Interviewer: The starting design is a 76-residue minibinder against the bacterial UPF0102 protein EW640_00835, possibly just one domain of it.

Target sequence: MKAQTLGRTGEDYATRYLECLGWTILHRNWRCSSGEIDIIARDGDTLVFVEVKTRIASWAGHPLEAITPIKLRTLRTLGLRFLAEGDEWYPKFRFDAIGILWSARQPDLQHVRDVQ

Starting design: QSMEEKKRKVIKEVREILERVKKKAKAEGMSLEEVKKEFLKKRKEYLKGVKNEELQNVAIVEFFSYGTKVLKELAQ

In silico complex, binder last:
């Protein structure tokens, strides 16, 4: 499976997972000049910026190990850009990560709320 | 002038902007939706004058956090 196809498949899976939690999906692959946010969603009154990482096998490390401090700072900057460009006032916002270990039978999904 | 001093100045300026909107809102009986629109307009205007990305981020966070505080006070 090509890396681009795996990432899209993982994002699709993450989207369905979040919808099953009752979240509203606002954007997928939101872009600005500085980068891209995988999923922007609403969990009640909280705006949530979500990074999704998908791997086929655990030998490449746990999917969430790719969420480094530098990547978290990038995600925070992108989320602030989204807030600044919008015409909507959000009382709360948060940053989450979803790691997916993809397998033919059943994907293994981990959801970490409020990543630092 | 240090980056820390620049950040404190940004925070002070943002709070002054939001407090002026609060006074206007009370004097004119603005709805919460009208106040939110005014905050968003003032944020856009303020950010045009800020070129440093780190200072822009400080301003955005302060508009959000202090603005939400003001909105809660006006709702009471």
């Amino acid at each position: 499976m090509k890396a681009q196809t795996l990432g899209r498949t993982g994002e699709d899976y993450a989207t369905r997972y979040l919808e099953c939690l009752g979240w509203t999906i606002l954007h997928r692959n939101w872009r600005c000049s500085s980068g891209e946010i995988d999923i922007i969603a609403r969990d009640g009154d909280t705006l949530v910026f979500v990074e999704v990482k998908t791997r086929i096998a655990s030998w490449a490390g746990h999917p969430l190990e790719a969420i480094t401090p530098i990547k978290l700072r990038t995600l925070r900057t992108l989320g602030l850009r989204f807030l600044a460009e919008g015409d909507e006032w959000y009382p709360k916002f948060r940053f989450d990560a979803i790691g997916i270990l993809w397998s033919a039978r059943q994907p293994d999904l981990q959801h970490v709320r409020d990543v630092q | 002038q240090s980056m820390e001093e620049k950040k404190r100045k940004v925070i002070k300026e943002v709070r002054e902007i939001l407090e002026r909107v609060k006074k206007k809102a009370k004097a004119e009986g603005m709805s919460l939706e009208e106040v939110k629109k005014e905050f968003l307009k003032k944020r856009k205007e303020y950010l045009k004058g800020v070129k440093n990305e780190e200072l822009q981020n400080v301003a955005i966070v302060e508009f959000f956090s202090y603005g939400t505080k003001v909105l809660k006070e006006l709702a009471q």

How does it sit?

Designer: All the structures and binding outcomes here are computed, and none is measured. The binder uses its second and third helices. Its K36, F39, L40 and L71 gather around W89, in a target loop, and its T68 hydrogen-bonds to that tryptophan. Binder R43 hydrogen-bonds to the backbone of target L83 and G86. Binder N57, I60 and V61 cover L80 on a target helix, while F64 lies against the target's Y90 and F93.

Interviewer: Does K36->R + L40->V + T68->S sacrifice predicted binding strength?

Designer: Yes, the variant is predicted to be weaker, so the starting design remains the current lead. On helix 2, R36 and V40 keep the same target partners. On helix 3, S68 trades the hydrogen bond with target W89 for one with the backbone of P91. Binder K44 gains a salt bridge to target D87, and R43 leaves target A84. The missing W89 bond may matter, but the mutations cannot be judged separately.

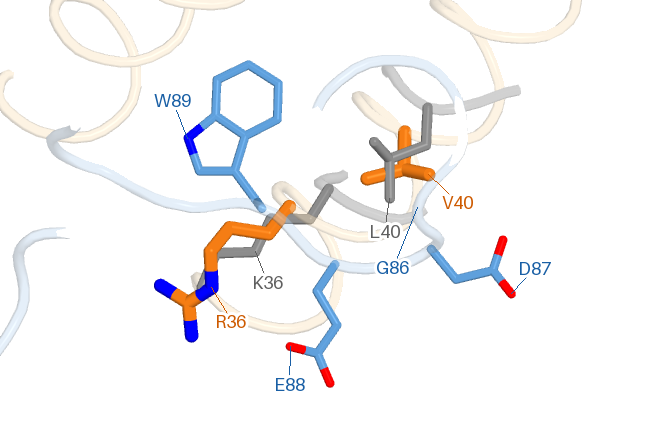
L40->V and K36->R near target D87 and W89, with old side chains gray, new ones orange and target residues blue. Throughout, dashed lines are the polar contacts of just the one model drawn; a bond that most other predictions lack is treated as absent in the text.

Interviewer: What is the expected outcome of L40->Y + I60->Y + L71->V?

Designer: Probably much weaker binding, and it is dropped. Binder L40 and L71 originally touch target W89, and I60 covers L80 and A84. The variant has no reliable placement on the target. Tyrosines may crowd spaces suited to smaller side chains, though no single mutation can be blamed.

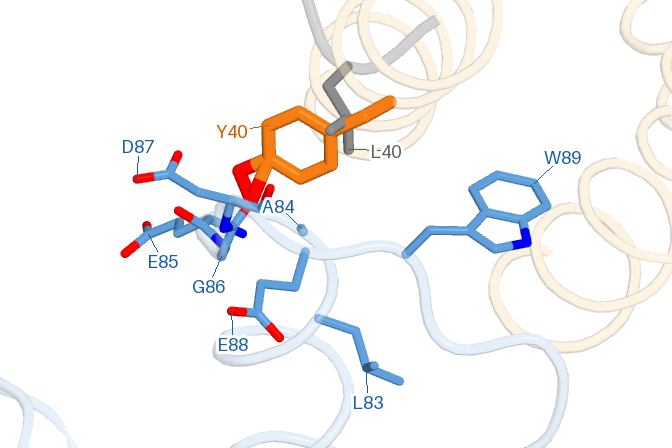
L40->Y beside the target stretch from L83 to W89.

Interviewer: Does modelled binding get worse or better with F39->W?

Designer: Worse, most likely, so F39 stays. The tryptophan on helix 2 still meets target W89, but binder L40 loses its own contact there. The larger ring seems to disturb how its neighbors fit around the target's tryptophan.

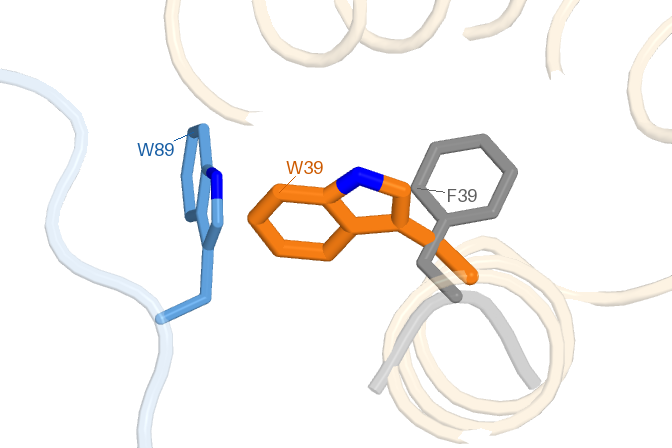
F39->W beside target W89.

Interviewer: Is V61->Y likely to gain or lose affinity?

Designer: Likely neither; predicted affinity roughly holds, and the lead keeps valine. The tyrosine on helix 3 maintains the contact with target L80 and also reaches F93. There appears to be room for a ring, but touching more of the target brings no clear benefit.

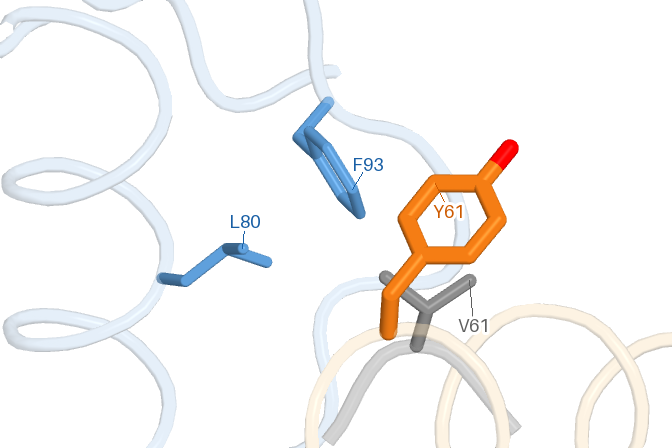
V61->Y with target L80 and F93.

Interviewer: Identify the impact of T68->I.

Designer: Predicted strength falls sharply, and it is not kept. Threonine's hydroxyl can hydrogen-bond to target W89, whereas isoleucine is larger and entirely nonpolar. The complex can no longer be modelled with confidence, which suggests that this helix 3 position is sensitive to polarity, bulk or both.

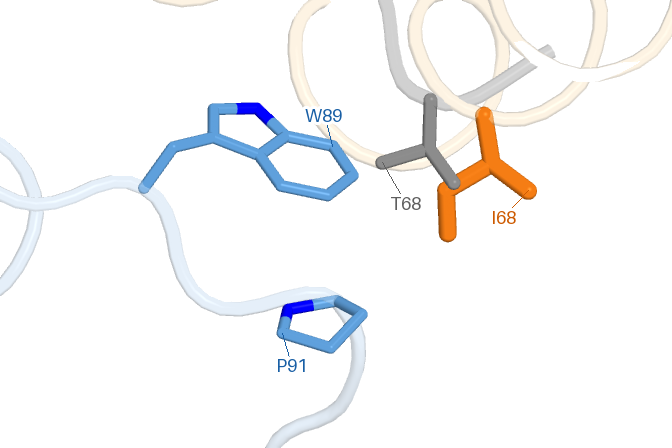
T68->I near target W89 and P91.

Interviewer: Which direction does binding move with T68->N?

Designer: Upward in the prediction, making this the current lead. Asparagine keeps the hydrogen bond to target W89 and adds one to the backbone of P91. Its amide can both donate and accept, which probably lets it serve these partners together. Elsewhere, binder K44 forms a salt bridge with target D87, while R43 loses its bond to target G86 and F64 leaves target Y90.

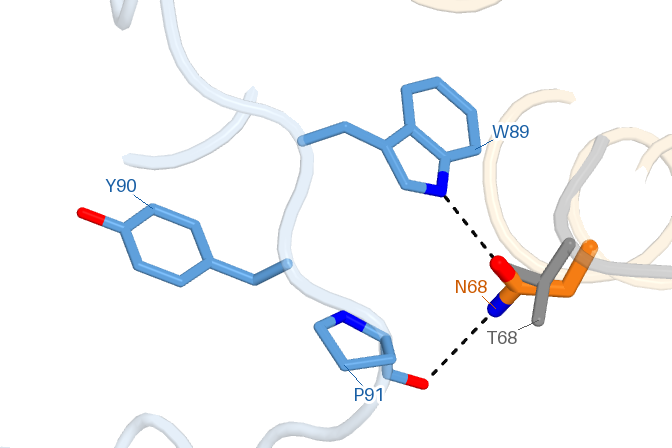
T68->N with target W89, Y90 and P91.

Interviewer: Does F64->L sacrifice predicted strength?

Designer: No, predicted strength improves greatly, and the variant becomes the current lead. In the previous lead, this helix 3 phenylalanine rests against target P91, K92 and F93. Leucine keeps P91 and F93, gives up K92 and picks up W89. A smaller, more flexible hydrophobic side chain probably fits better between the target's rings.

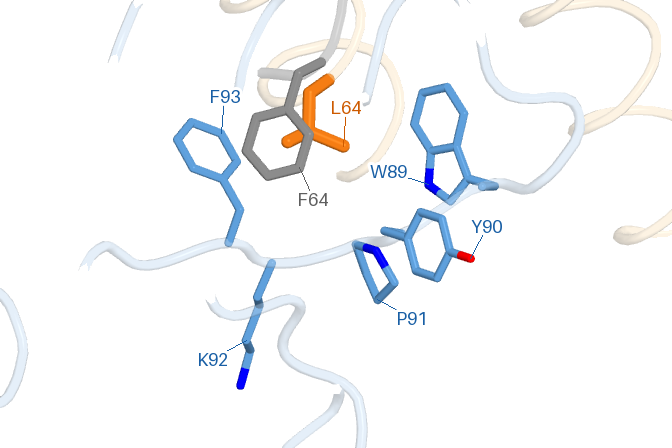
F64->L beside the target stretch from W89 to F93.

Interviewer: What is the expected outcome of N68->Y?

Designer: Probably greatly diminished binding, so asparagine stays. Its bonds to target W89 and the P91 backbone give way to a complex with no dependable arrangement. Tyrosine can hydrogen-bond too, but its hydroxyl sits at the far end of a bulky ring. Polarity apparently needs to come with the appropriate size and reach.

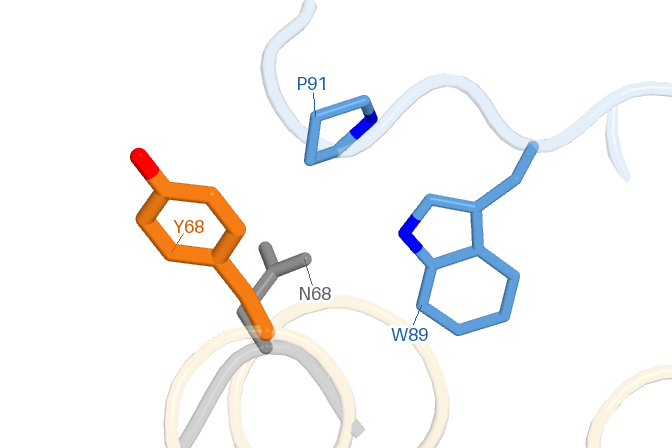
N68->Y near target W89 and P91.

Interviewer: Does modelled binding get worse or better with F39->W + E53->D + V61->A?

Designer: Much worse, most likely, and the lead is unchanged. The original residues touch target W89, T77 and L80 respectively, and the variant finds no convincing fit. F39->W is already unfavorable alone in the starting design. Shortening binder residues 53 and 61 may also loosen helix 3 from the target helix, but their shares are unknown.

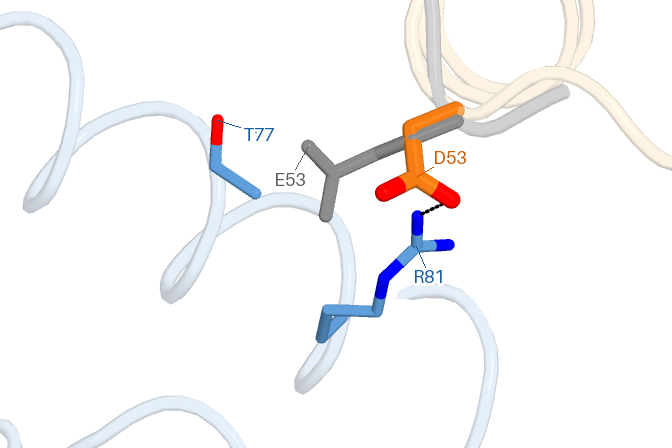
E53->D near target T77 and R81.

Interviewer: Is E33->D likely to gain or lose affinity?

Designer: Likely neither; computed affinity is about the same, and E33 stays. This helix 2 position makes no consistent contact with the target as either residue. The mutation keeps the charge and only shortens the side chain, so the interface has little reason to respond.

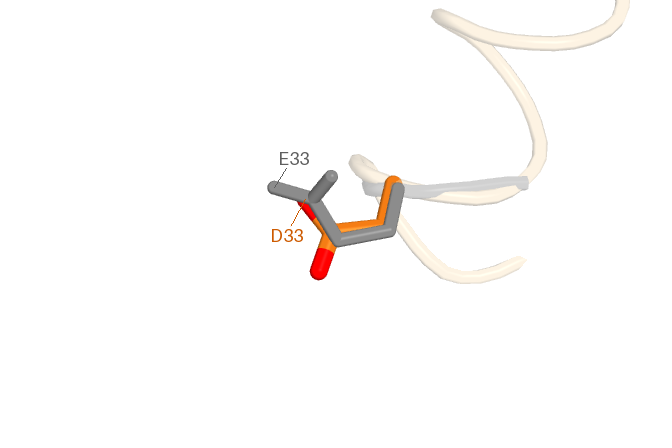
E33->D, with no target residue close enough to be drawn.

Interviewer: Identify the impact of L64->Y.

Designer: Predicted strength drops steeply, so leucine stays. Tyrosine retains target W89 and F93 and adds L83 and Y90, but loses P91. The salt bridge from binder K44 to target D87 also disappears. Since both phenylalanine and tyrosine fare worse than leucine, I infer that an aromatic ring fits awkwardly here, however much it touches.

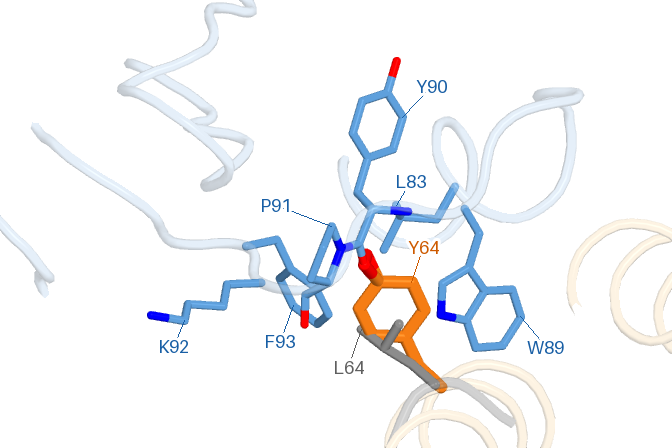
L64->Y with target L83, W89, Y90, P91 and F93.

Interviewer: Which direction does binding move with R43->L + I60->T + G67->V?

Designer: Far downward in the prediction, and it is discarded. In the lead, binder R43 bonds to the target's L83 backbone, I60 covers L80 and A84, and G67 just grazes W89. How the variant docks is uncertain. Threonine offers less hydrophobic surface than isoleucine, and valine adds bulk where glycine has no side chain, but these possibilities cannot be separated from the change at 43.

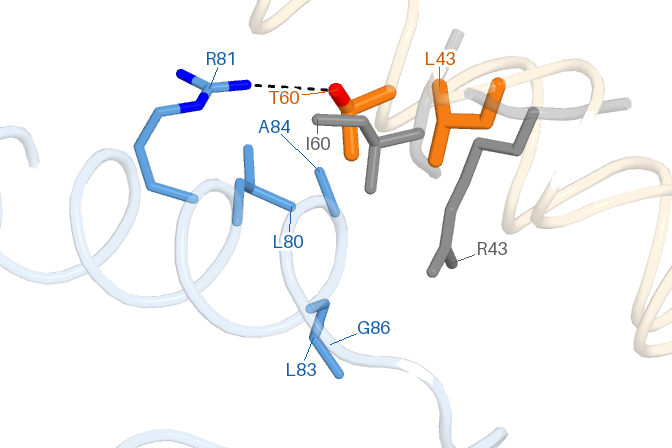
I60->T and R43->L near target L80, L83, A84 and G86.

Interviewer: Does K23->A + R43->M + E53->Q sacrifice predicted strength?

Designer: No, predicted strength improves, and all three mutations pass into the current lead. Position 23, on helix 1, has no lasting target contact before or after. Binder Q53 touches target T77 as glutamate does. M43 keeps the contact with target A84 but gives up the backbone bond to L83.

Interviewer: What changes around them?

Designer: Binder K44 now touches target E85 and hydrogen-bonds to the G86 backbone, and L64 exchanges target P91 for L83. Binder Q56 and N57 lose contact with target R81. Methionine may let the target loop settle against K44, but none of these mutations is isolated, so the credit belongs to the set.

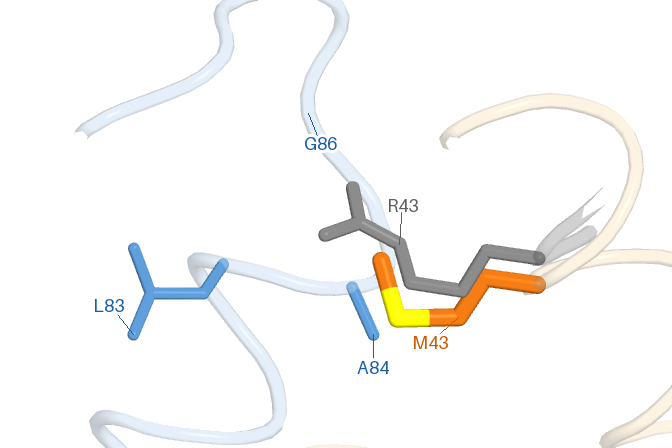
R43->M with target L83, A84 and G86.

Interviewer: What is the expected outcome of K36->L + N57->L + F63->L?

Designer: Probably far weaker binding, so it goes no further. In the lead, binder K36 lies against target W89, F63 only brushes it, and N57 hydrogen-bonds to T77 while touching L80. The variant yields no trustworthy complex. Leucine cannot make asparagine's bond, which is one plausible cost among the three changes.

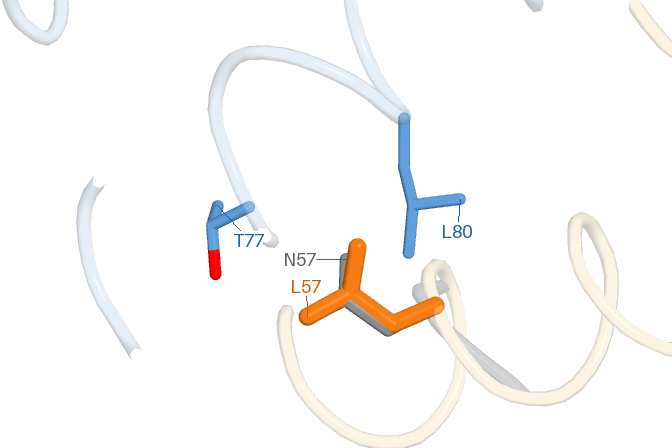
N57->L near target T77 and L80, with the variant laid onto the earlier design's pose.

Interviewer: Does modelled binding get worse or better with K36->R + N57->D + N68->L?

Designer: Worse, most likely, and the lead stands. Binder R36 still meets target W89. D57 keeps T77 and L80 and gains a salt bridge to R81, while binder Q56 and L64 regain target R81 and P91 respectively. However, L68 merely touches P91, without asparagine's hydrogen bonds. Their loss may outweigh the gains, which would agree with the other results at 68, though this combination cannot prove it.

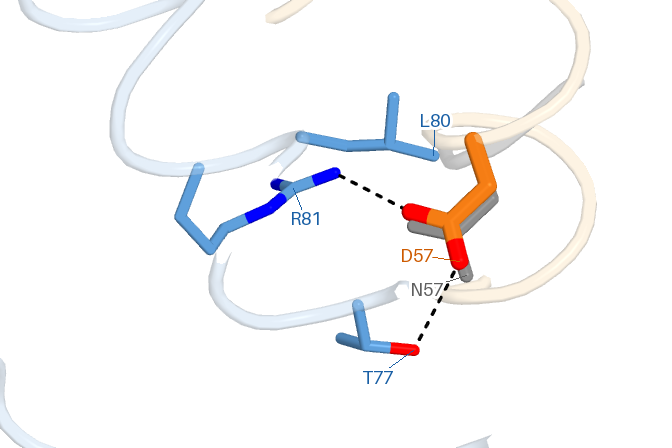
N57->D with target T77, L80 and R81.

Interviewer: Is N57->Y + G67->Y + N68->F likely to gain or lose affinity?

Designer: It is predicted to lose a great deal, and is not kept. Three rings arrive on helix 3, replacing the asparagines that bond to target T77, W89 and P91 and the glycine that skims W89. No credible binding position emerges. Crowding and lost hydrogen bonds could both contribute.

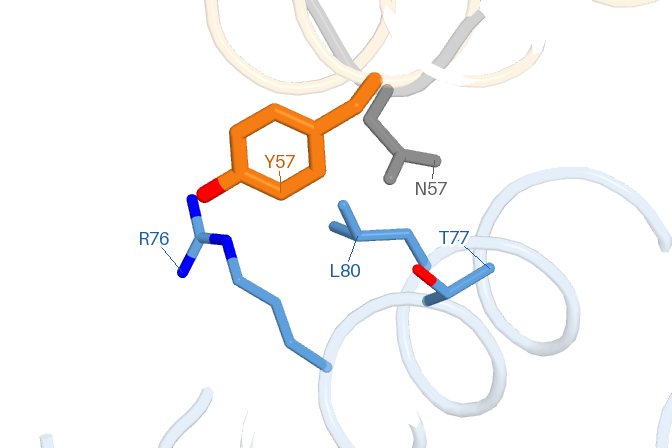
N57->Y near target R76, T77 and L80, with the variant laid onto the earlier design's pose.

Interviewer: Identify the impact of K36->L.

Designer: Predicted strength decreases, so lysine stays. Both side chains lie against target W89, so the contacts do not explain the difference. Lysine's long, flexible chain and positive tip can suit a tryptophan ring, but that is only a possibility.

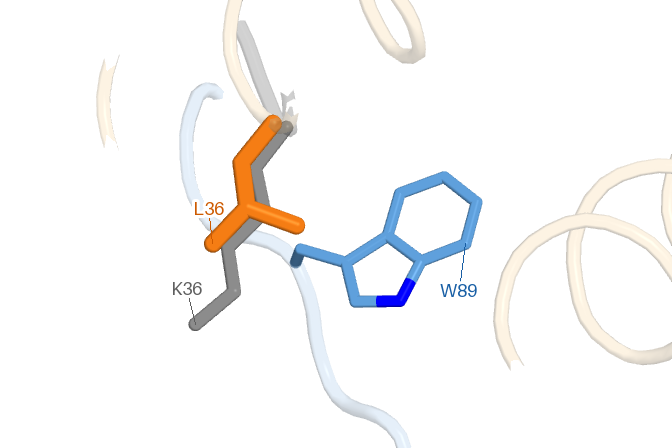
K36->L beside target W89.

Interviewer: Which design comes out best overall?

Designer: The one carrying K23->A + R43->M + E53->Q + F64->L + T68->N. It is predicted to bind far better than the start, and its interface is modelled with confidence.

Final design: QSMEEKKRKVIKEVREILERVKAKAKAEGMSLEEVKKEFLKKMKEYLKGVKNQELQNVAIVEFLSYGNKVLKELAQ

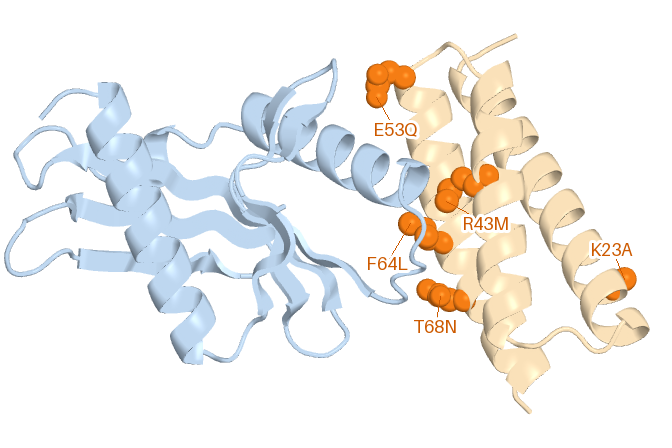
The whole final complex, with the target pale blue, the binder pale orange and the side chains that differ from the start as orange spheres.

Interviewer: So what does this target want from a binder?

Designer: The predictions favor a close fit around target W89, supplied by binder K36, F39, L40, L64 and L71. The clearest preferences are a medium-sized aliphatic leucine at 64 and a compact polar asparagine at 68, which bonds to both W89 and the P91 backbone.

Along the target helix, the favored design covers L80 and A84 with hydrophobic M43, I60 and V61, and meets T77 with polar Q53 and N57. Its K44 offers a positive charge to target D87 and a hydrogen bond to the G86 backbone. These choices are less certain, since most are never varied alone, and 61 also tolerates tyrosine.

The predictions argue against aromatic rings at 64, nonpolar or bulky residues at 68, tryptophan at 39 and leucine at 36. Around W89, they favor side chains whose size and hydrogen bonding match the site over those that simply touch more of it.